# Mutating a nanobody against Candida albicans methylated-DNA--protein-cysteine methyltransferase

The target is methylated-DNA--protein-cysteine methyltransferase from Candida albicans: MSNLYYTVFDTDVCTVLLVLTLNGFVCYASLGKPAIELKGIMAKDFSSLPYQLKPLSTMTGDKIEIDKSVEKFKLLVETPSVSQDIKTELLFGTPLQRKVWKELVKIPAGQTRTYKELADLLGTHSRVIGNCCGANRIAVLIPCHRVVGANNKLTGYRWGKSYKEYLLKQEGIGI

The starting nanobody, numbered sequentially along its chain: EVQLVESGGGLVQPGGSLRLSCAASGFAFEFRRMSWVRQAPGKGLEWIGRIGFAGNEEYNPSLESLVTISRDNSKNTLYLQMNSLRAEDTATYYCARNPRSSSSDSVYLYMTVWGQGTTVTVSS

Computed backbone of the complex, before any changes:
């Protein structure tokens, strides 16, 4: 059973929980809820996966790459318009979900796509795109917040519409 | 320039109520978490609670029944409602723009952006 390390920290906007590999790759990210609730959701999301989740505070040895990723993620949440080079690793998702998420990461800050546009691109239905967005386990870095309805209509966001609105406005989208 | 200006303090009788205000300027108030902190005479800082821009509130468990934090984003104003005030609630009350630390007694991260304070005295 492989070890992963989690940390919960405050930003100027919201509380964030990350799960990282030893090499500092972000494999899970959540935000916007109290720390204890974020930990509970993390535990549920990982319950069927063969990983042992350890608090980062218990990790011995060199944390340089993890500390870099944590600081970059904090900066990304606080200033979403400025990109950060953060390595990720997908631990979740069906092949379809991963295909959708890989298309989402191509959407730069300051742009959006509609569910229909992504559905047409990938040969599927808008509802399927929406379901794949809801299954996203790496908030912000897989930018499902950049997927909107027609005329930039805000739809659901796993962590709350208010955080979707925040991210889009800070990235320069008029909504 | 970021500014936070507290008001509404004063003398109040035990058992009374008071609403403090914090006027914010110089930043995107509507998207930032805002905290209330107090300091009794001769004591350290005590975190009261915070409110996120989505209206989600977190409180110091020891004060949760005595206080309510609210905000009006259209006025860039943060509020602290205090009820059933006691002499031990005598303190200078500060609003702050910063996240809460993971413990209730670790509030020094909040000291980088906060106001001058407003003094509440609970006395007969």
């Amino acid at each position: 059973m492989s070890n992963l390390y989690y940390t919960v920290f405050d930003t100027d906007v919201c509380t964030v929980l990350l799960v990282l590999t030893l090499n500092g790759f972000v494999c899970y990210a959540s935000l916007g809820k109290p720390a204890i609730e974020l930990k509970g959701i993390m535990a549920k999301d990982f319950s069927s996966l063969p990983y042992q989740l350890k608090p980062l505070s218990t990790m011995t040895g060199d944390k340089i790459e993890i500390d870099k990723s944590v600081e970059k993620f904090k900066l990304l949440v606080e200033t979403p318009s400025v990109s950060q080079d953060i390595k990720t690793e997908l631990l979740f998702g069906t092949p379809l979900q991963r295909k959708v998420w890989k298309e989402l990461v191509k959407i730069p800050a300051g742009q959006t796509r509609t569910y229909k546009e992504l559905a047409d691109l990938l040969g599927t239905h808008s509802r399927v795109i929406g379901n794949c967005c809801g299954a996203n386990r790496i908030a912000v870095l897989i930018p499902c917040h950049r997927v909107v309805g027609a005329n930039n209509k805000l739809t659901g966001y796993r962590w709350g519409k208010s955080y979707k609105e925040y991210l889009l406005k800070q990235e320069g989208i008029g909504i | 320039e970021v500014q936070l200006v507290e008001s509404g303090g004063g003398l109040v009788q035990p058992g009374g109520s008071l609403r403090l205000s914090c006027a914010a300027s110089g930043f995107a108030f509507e998207f930032r978490r805002m905290s209330w902190v107090r300091q009794a005479p001769g004591k350290g800082l005590e975190w009261i609670g915070r409110i996120g821009f989505a209206g989600n509130e977190e409180y110091n468990p020891s004060l949760e029944s005595l206080v309510t934090i609210s905000r009006d984003n259209s006025k860039n104003t943060l509020y602290l409602q205090m009820n059933s005030l006691r002499a031990e609630d005598t303190a200078t009350y500060y609003c702050a723009r910063n996240p809460r630390s993971s413990s209730s007694d670790s509030v020094y991260l909040y000291m980088t952006v906060w106001g001058q304070g407003t003094t509440v005295t609970v006395s007969s």

All structures here are computer models, and all effects on binding are predicted from them rather than measured.

## Trial 1: R33F/N98S/S101G

With R33F/N98S/S101G, the binder is predicted to bind less avidly than the starting design, our first reference. Binder R33, in the CDR1 loop, forms a salt bridge with target D10, hydrogen bonds along target T11 to T15, and rests against target V13 and C14. Phenylalanine cannot supply arginine's charge or side-chain hydrogen bonds. N98 and S101, in CDR3, only graze the target, making R33F the likeliest cause, but the mutant cannot be placed reliably.

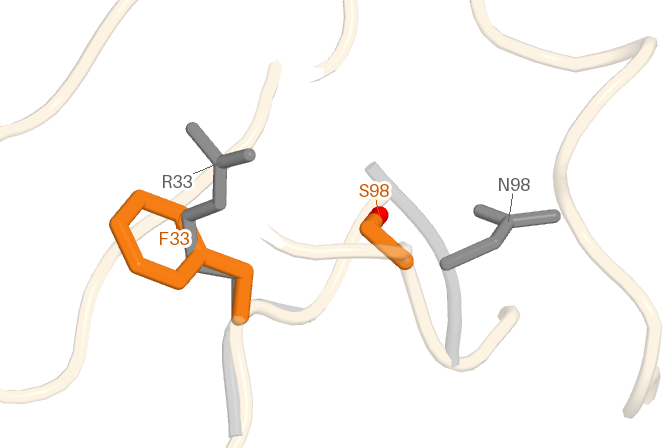
R33F and N98S, with the old binder laid onto the new pose, old side chains gray and new ones orange; target residues, blue in other close-ups, are too distant to draw. These views use one predicted model apiece and draw its polar contacts as dashes; only those that persist from model to model count as bonds in the text.

## Trial 2: F31M/R32F/A54Y

Bearing F31M/R32F/A54Y, the binder is predicted to bind less strongly. In the reference, CDR1 residue F31 lies against target Y166 and K169, while R32 pairs with target D12 and hydrogen bonds to Y166. The mutations remove the ring at 31 and the charge at 32, and add bulk in CDR2 beside target S162. Any of these could matter, and no dependable pose emerges to distinguish them.

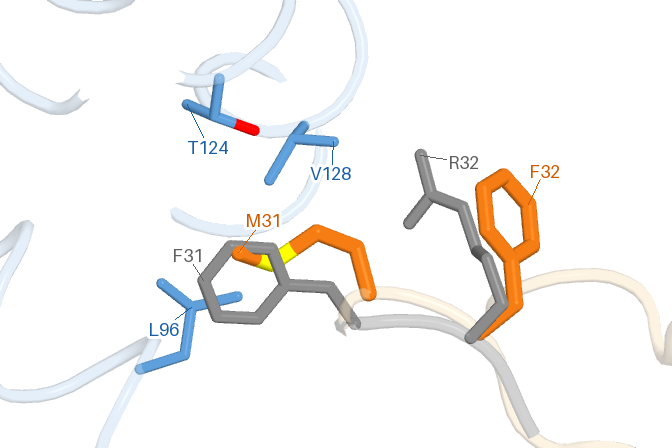
F31M and R32F with target L96, T124 and V128, the old binder overlaid on the new pose.

## Trial 3: R33Y/E58A/N98W/P99K

Introduced into the binder, R33Y/E58A/N98W/P99K compromises the predicted affinity. Tyrosine cannot reproduce R33's salt bridge to target D10, and tryptophan adds a large ring where N98 just reaches target D12. Binder E58 and P99 also make only glancing contact. The new binding position is uncertain, so lost charge and crowding remain guesses.

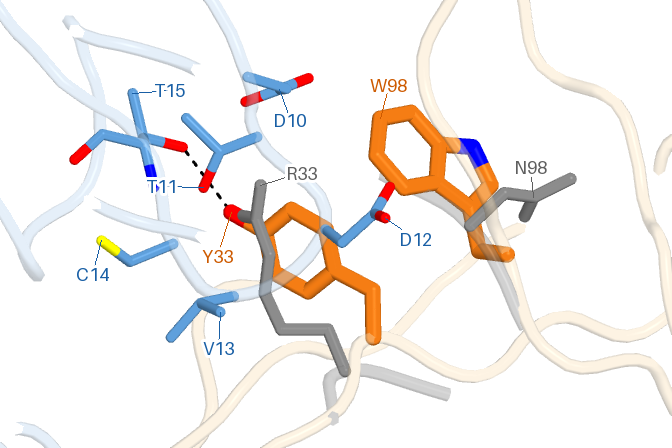
R33Y and N98W beside target D10 to T15.

## Trial 4: N56D

Variant N56D has increased predicted affinity relative to the reference. This CDR2 residue sits at the rim: asparagine brushes target G32 and Y163, and aspartate brushes only Y163. Elsewhere, binder R33 gains packing against target D12. The mutation adds negative charge with little change in shape, but forms no salt bridge, and its own contacts do not explain the gain. N56D is carried forward in the new reference.

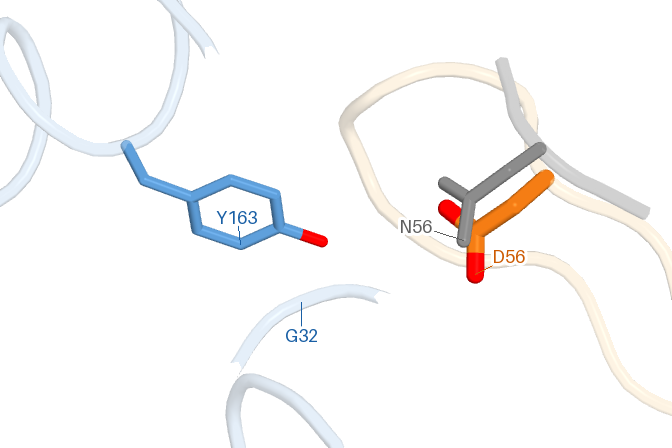
N56D with target G32 and Y163.

## Trial 5: S102R

With S102R, the binder is predicted to bind less avidly, though with some doubt. Serine at this CDR3 position has no consistent partner, whereas arginine forms a salt bridge with target D67. The pose also shifts, giving binder R32 contacts with target V13, E78 and Y166. These additions do not explain the probable loss: a new salt bridge need not improve the whole interface. The reference stays.

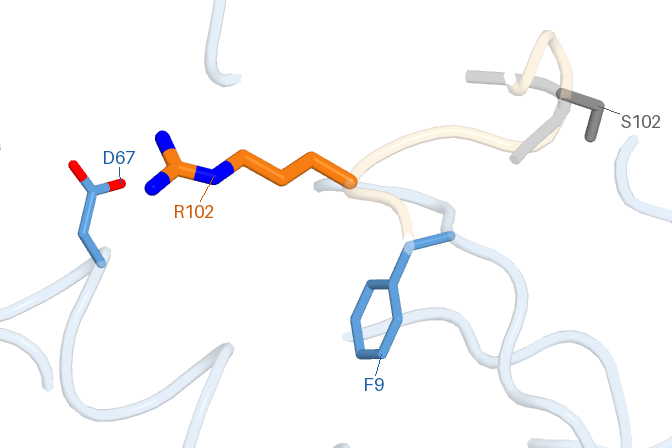
S102R with target F9 and D67, the old binder overlaid on the new pose.

## Trial 6: R32K/R33V/R100K/Y110E

Bearing R32K/R33V/R100K/Y110E, the binder is expected to bind far less strongly. Binder R32 and R33 pair with D12 and D10 in an acidic target loop. Lysine keeps the charge at 32 but lacks arginine's flat hydrogen-bonding group, and valine removes both charge and reach at 33. Binder R100 and Y110 have little or no contact, so disruption of CDR1 is plausible, although there is no trustworthy pose to check.

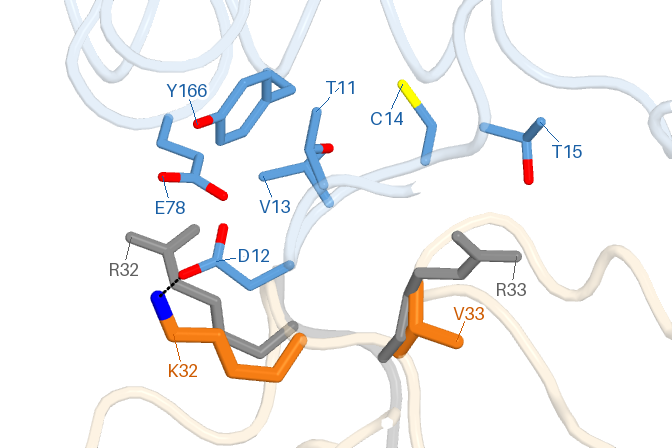
R33V and R32K with target T11 to T15, E78 and Y166.

## Trial 7: D56V/S101F/D105I/Y108F

Introduced together, D56V/S101F/D105I/Y108F lower the computed affinity. Each makes the binder more hydrophobic. D56V discards the aspartate adopted earlier, and D105I removes a polar side chain from a CDR3 residue that hydrogen bonds to target S57. Binder S101 only skims target F9 and D10, and Y108 has no lasting contact. The mutant's placement is unresolved, and no single mutation can be blamed.

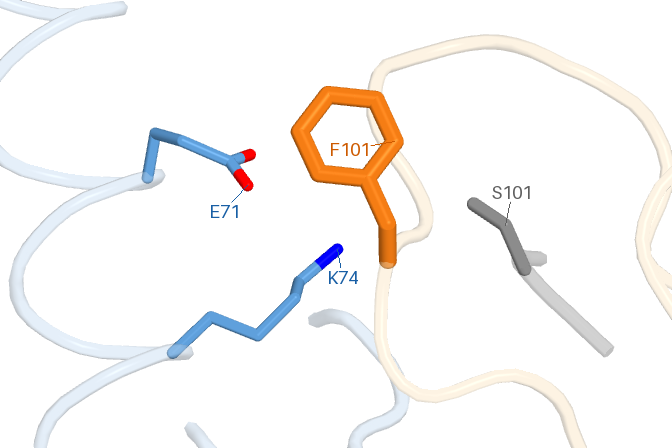
S101F with target E71 and K74, the old binder overlaid on the new pose.

## Trial 8: R33K/P99S/S102A/S103T

Variant R33K/P99S/S102A/S103T has greatly decreased predicted affinity. The three CDR3 residues hardly engage the target, while R33 is closely fitted to its acidic loop. Lysine's charge alone may not replace that fit, and losing proline at 99 could also loosen CDR3. Without a reliable pose, both remain inferences.

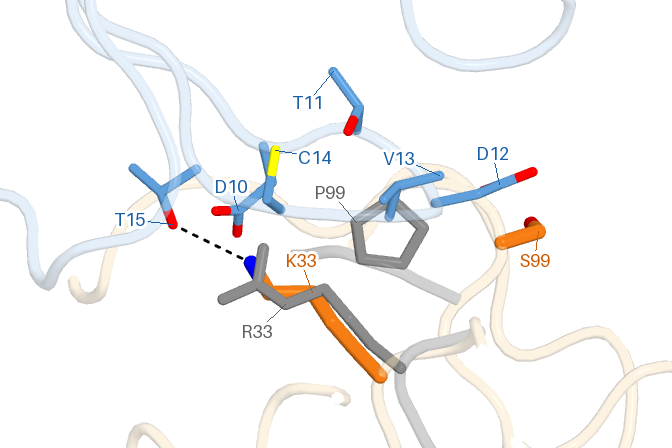
R33K and P99S beside target D10 to T15.

## Trial 9: R33K/F53H/P99R/S103M

With R33K/F53H/P99R/S103M, the binder is expected to bind far less avidly. Besides replacing R33, this alters CDR2 residue F53, which nestles among target V13, S162, Y163 and Y166. Smaller, more polar histidine probably suits that largely hydrophobic patch less well. Binder P99 and S103 have little or no contact to lose, but the complex is too uncertain to separate the effects.

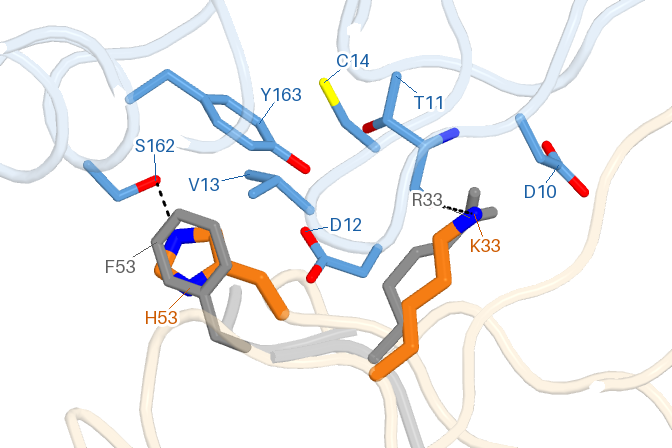
R33K and F53H with target D10 to C14, S162 and Y163.

## Trial 10: F31R

Bearing the F31R substitution, the binder is predicted to bind far less strongly. Here a single mutation is responsible. F31 lies on the target helix carrying Y166 and K169, and the arginine variant finds no convincing pose. Losing ring packing while bringing positive charge near a lysine is a likely explanation.

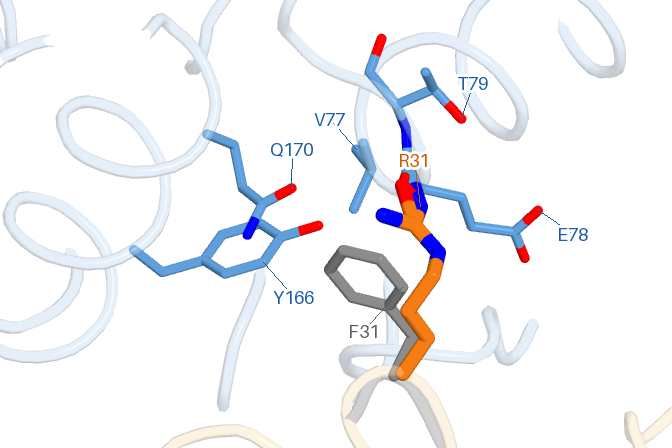
F31R with target V77, E78, T79, Y166 and Q170, the old binder overlaid on the new pose.

## Trial 11: R33F/P99K/D105S

Introduced into the binder, R33F/P99K/D105S severely compromises the modelled affinity. It removes the arginine paired with target D10 and shortens the residue that meets target S57. Lysine adds a charge at 99, where proline has no stable contact, but this combination yields no well-defined complex.

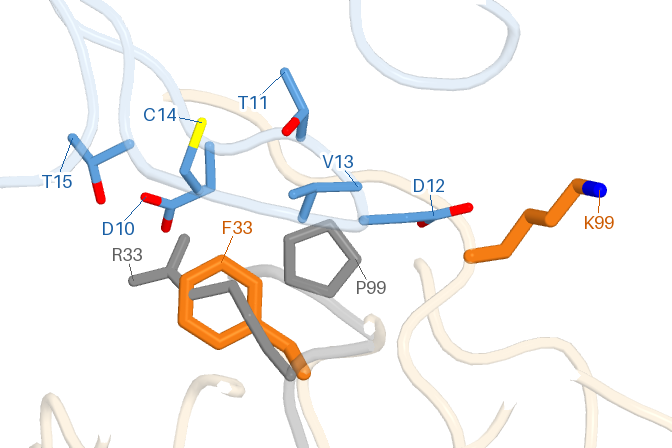
R33F and P99K beside target D10 to T15.

## Trial 12: F31Y/S102R/S103D

Variant F31Y/S102R/S103D has slightly increased predicted affinity. Binder Y31 keeps an aromatic ring against target Y166, although the packing with K169 goes. Binder R102 now grazes target T7 to F9, while D103 gives up serine's faint contact with that strand. These changes do not clearly explain the gain, and S102R alone was probably unfavorable. All three mutations join N56D in the reference.

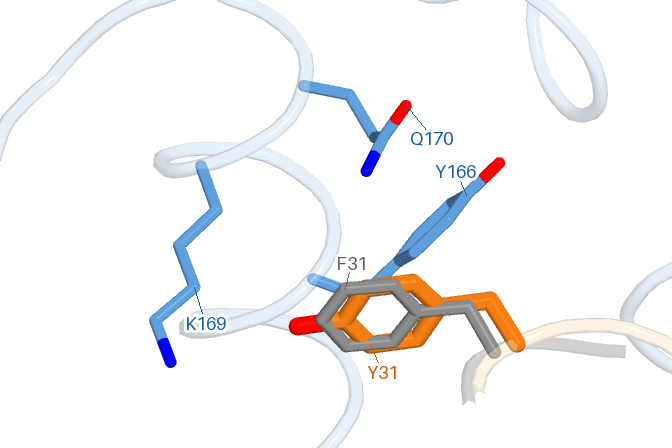
F31Y with target Y166, K169 and Q170.

## Trial 13: R33F/E57T/P99K

With R33F/E57T/P99K, the binder is predicted to bind less avidly. Binder E57 has no regular partner, and P99 now lightly touches target D10 to D12. As in trial 11, lysine at 99 apparently fails to make up for losing R33's polar contacts, though the mutant cannot be positioned with confidence.

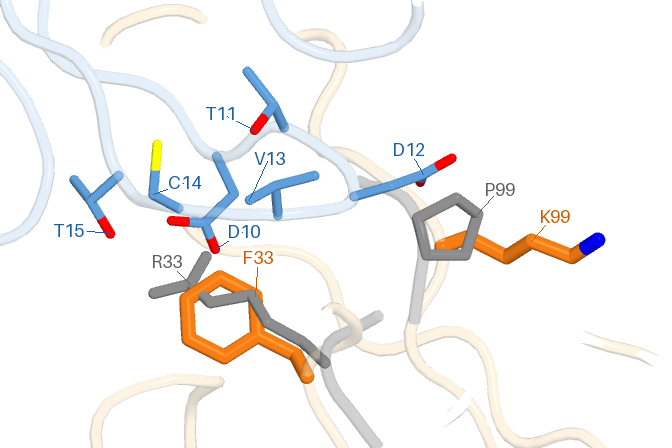
R33F and P99K with target D10 to T15.

## Trial 14: A28P/R33F/A54P/S106L

Bearing A28P/R33F/A54P/S106L, the binder is expected to bind less strongly. F33 retains the backbone hydrogen bond to target D12 and the packing against V13 and C14, but loses the links to D10 and T15. In a shifted pose, binder residue 54 moves from target Y163 to S162, while 28 and 106 remain out of contact. Binder E30 gains a salt bridge to target K169 and binder D56 hydrogen bonds to target T15, apparently without offsetting the losses.

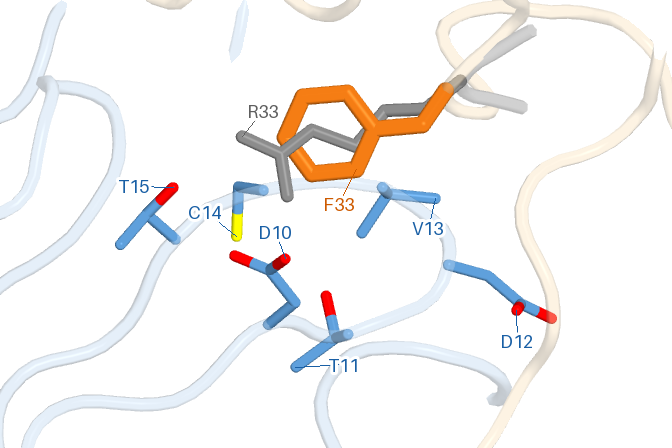
R33F beside target D10 to T15.

## Trial 15: R33F/P99R/S104A/T112D

Introduced into the binder, R33F/P99R/S104A/T112D improves the predicted affinity. The pose shifts, with F33 covering target V13 and C14. Binder R99 forms a salt bridge with target D12, which binder R97 relinquishes. Unlike the unengaged serine before it, A104 fits against target D67 and V70 and hydrogen bonds through its backbone to T7. Binder R100 gains contacts with target T11, D12 and E78, while residue 112 stays off the interface.

A more engaged CDR3 seems to compensate for losing R33's charge. No mutation earns the credit alone, since R33F and P99R each appear in earlier losing combinations. All four enter the reference.

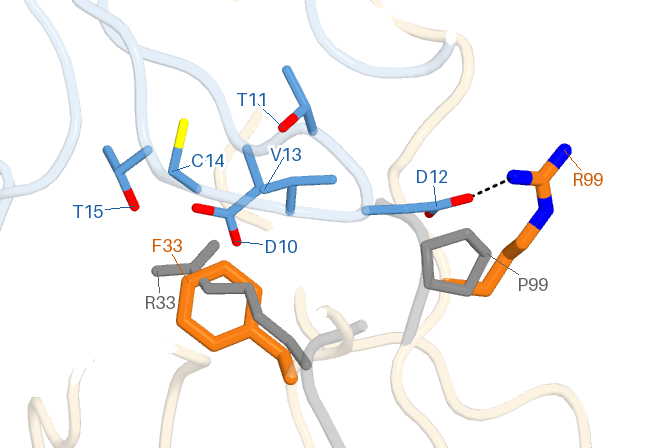
R33F and P99R beside target D10 to T15.

## Trial 16: Y31W

Variant Y31W has a predicted affinity roughly matched to the reference. Tryptophan leans on target Y166 as tyrosine does, suggesting that the site accepts aromatic rings of different sizes. New CDR3 contacts with target T7, D10 and E71 bring no clear benefit, and Y31 stays.

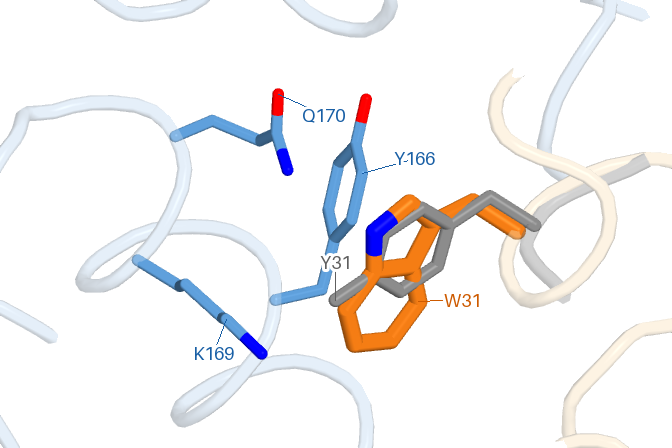
Y31W with target Y166, K169 and Q170.

## Trial 17: A54P/E57T/N98S

With A54P/E57T/N98S, the binder is expected to bind less avidly. P54 keeps alanine's contact with target Y163 and adds S162, residue 57 remains unengaged, and residue 98 loses a faint touch on target D12. Binder F33, R50 and F53 gain contacts, but R100 loses its packing against target T11 and its backbone hydrogen bond to D12. That loosening may outweigh the gains, even though R100 also escapes the like charge of target K74.

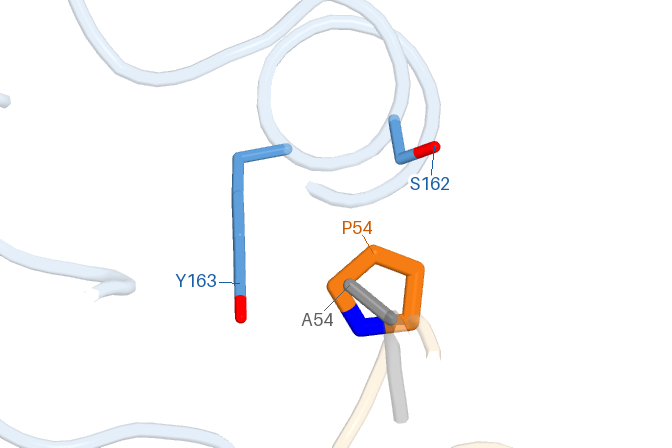
A54P with target S162 and Y163.

## Trial 18: R100Y

Bearing R100Y, the binder is predicted to bind with about unchanged strength. R100 forms salt bridges with target E71 and E78 but sits near positively charged K74. Tyrosine gives up both attraction and repulsion, lies against target D10 and T11, and makes backbone hydrogen bonds to D12 and K74. These effects, with other rearranged CDR3 contacts, plausibly cancel. The reference keeps R100.

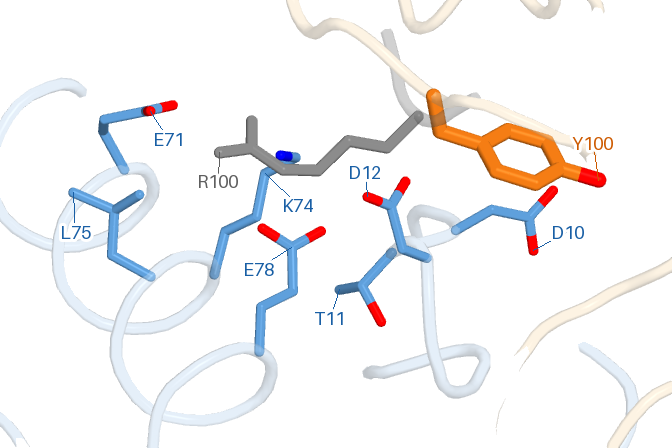
R100Y with target D10 to D12, E71, K74, L75 and E78.

## Trial 19: F53I/R100T/S101V

Introduced together, F53I/R100T/S101V sharply reduce the computed affinity. I53 still meets target V13, Y163 and Y166, but lacks a ring and loses S162. T100 trades salt bridges for hydrogen bonds to target D12, K74 and E78, while V101 loses the backbone hydrogen bond to K74. Poorer packing at 53 and a disturbed CDR3 may both contribute, despite added packing by binder Y31 and R102. The lost salt bridges alone are an unlikely cause, because R100Y is tolerated.

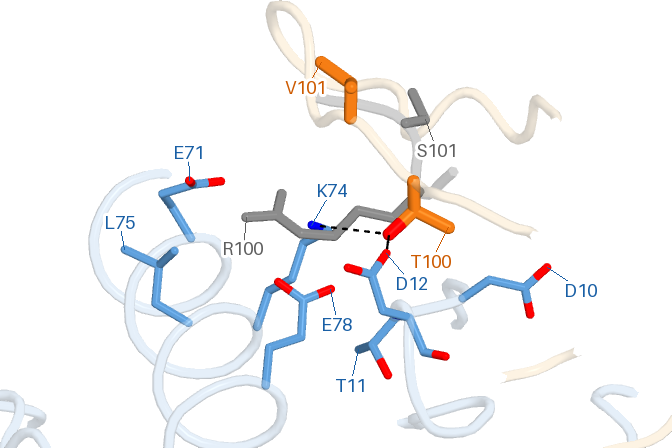
R100T and S101V with target D10 to D12, E71, K74, L75 and E78.

## The resulting design

The best design comes from trial 15 and carries F31Y/R33F/N56D/P99R/S102R/S103D/S104A/T112D. It is predicted to bind far better than the start, with moderate confidence in its modelled interface.

Its sequence: EVQLVESGGGLVQPGGSLRLSCAASGFAFEYRFMSWVRQAPGKGLEWIGRIGFAGDEEYNPSLESLVTISRDNSKNTLYLQMNSLRAEDTATYYCARNRRSRDADSVYLYMDVWGQGTTVTVSS

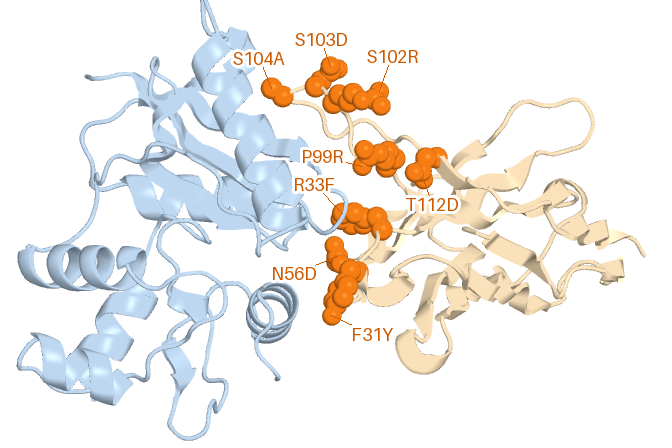
The final complex, with the target pale blue, the binder pale orange and side chains that differ from the start as orange spheres.

## What this target wants

The predictions favor arginines facing the target's acidic D10 and D12. Binder R50 pairs with the first, and R32 and R99 with the second. Position 33 covers target V13 and C14 as either arginine or phenylalanine, but phenylalanine comes out ahead only alongside P99R/S104A/T112D.

They also favor aromatic side chains against the target helix bearing Y163 and Y166. Binder position 31 accommodates phenylalanine, tyrosine or tryptophan. F53 looks worth keeping, though it is only ever changed in combination. At the rim, aspartate is preferred to asparagine at binder position 56, for unclear reasons.

In the favored CDR3, small A104 sits against target D67 and V70, V107 covers target V8 and F9, and the binder backbone hydrogen bonds to target T7, D12 and K74. Position 100 accepts arginine or tyrosine.

The predictions argue against arginine at 31, against replacing R33 without compensating contacts, and, more tentatively, against proline at 54. Extra contacts alone are a poor guide, so judge each mutation together with its neighbors and the pose they produce.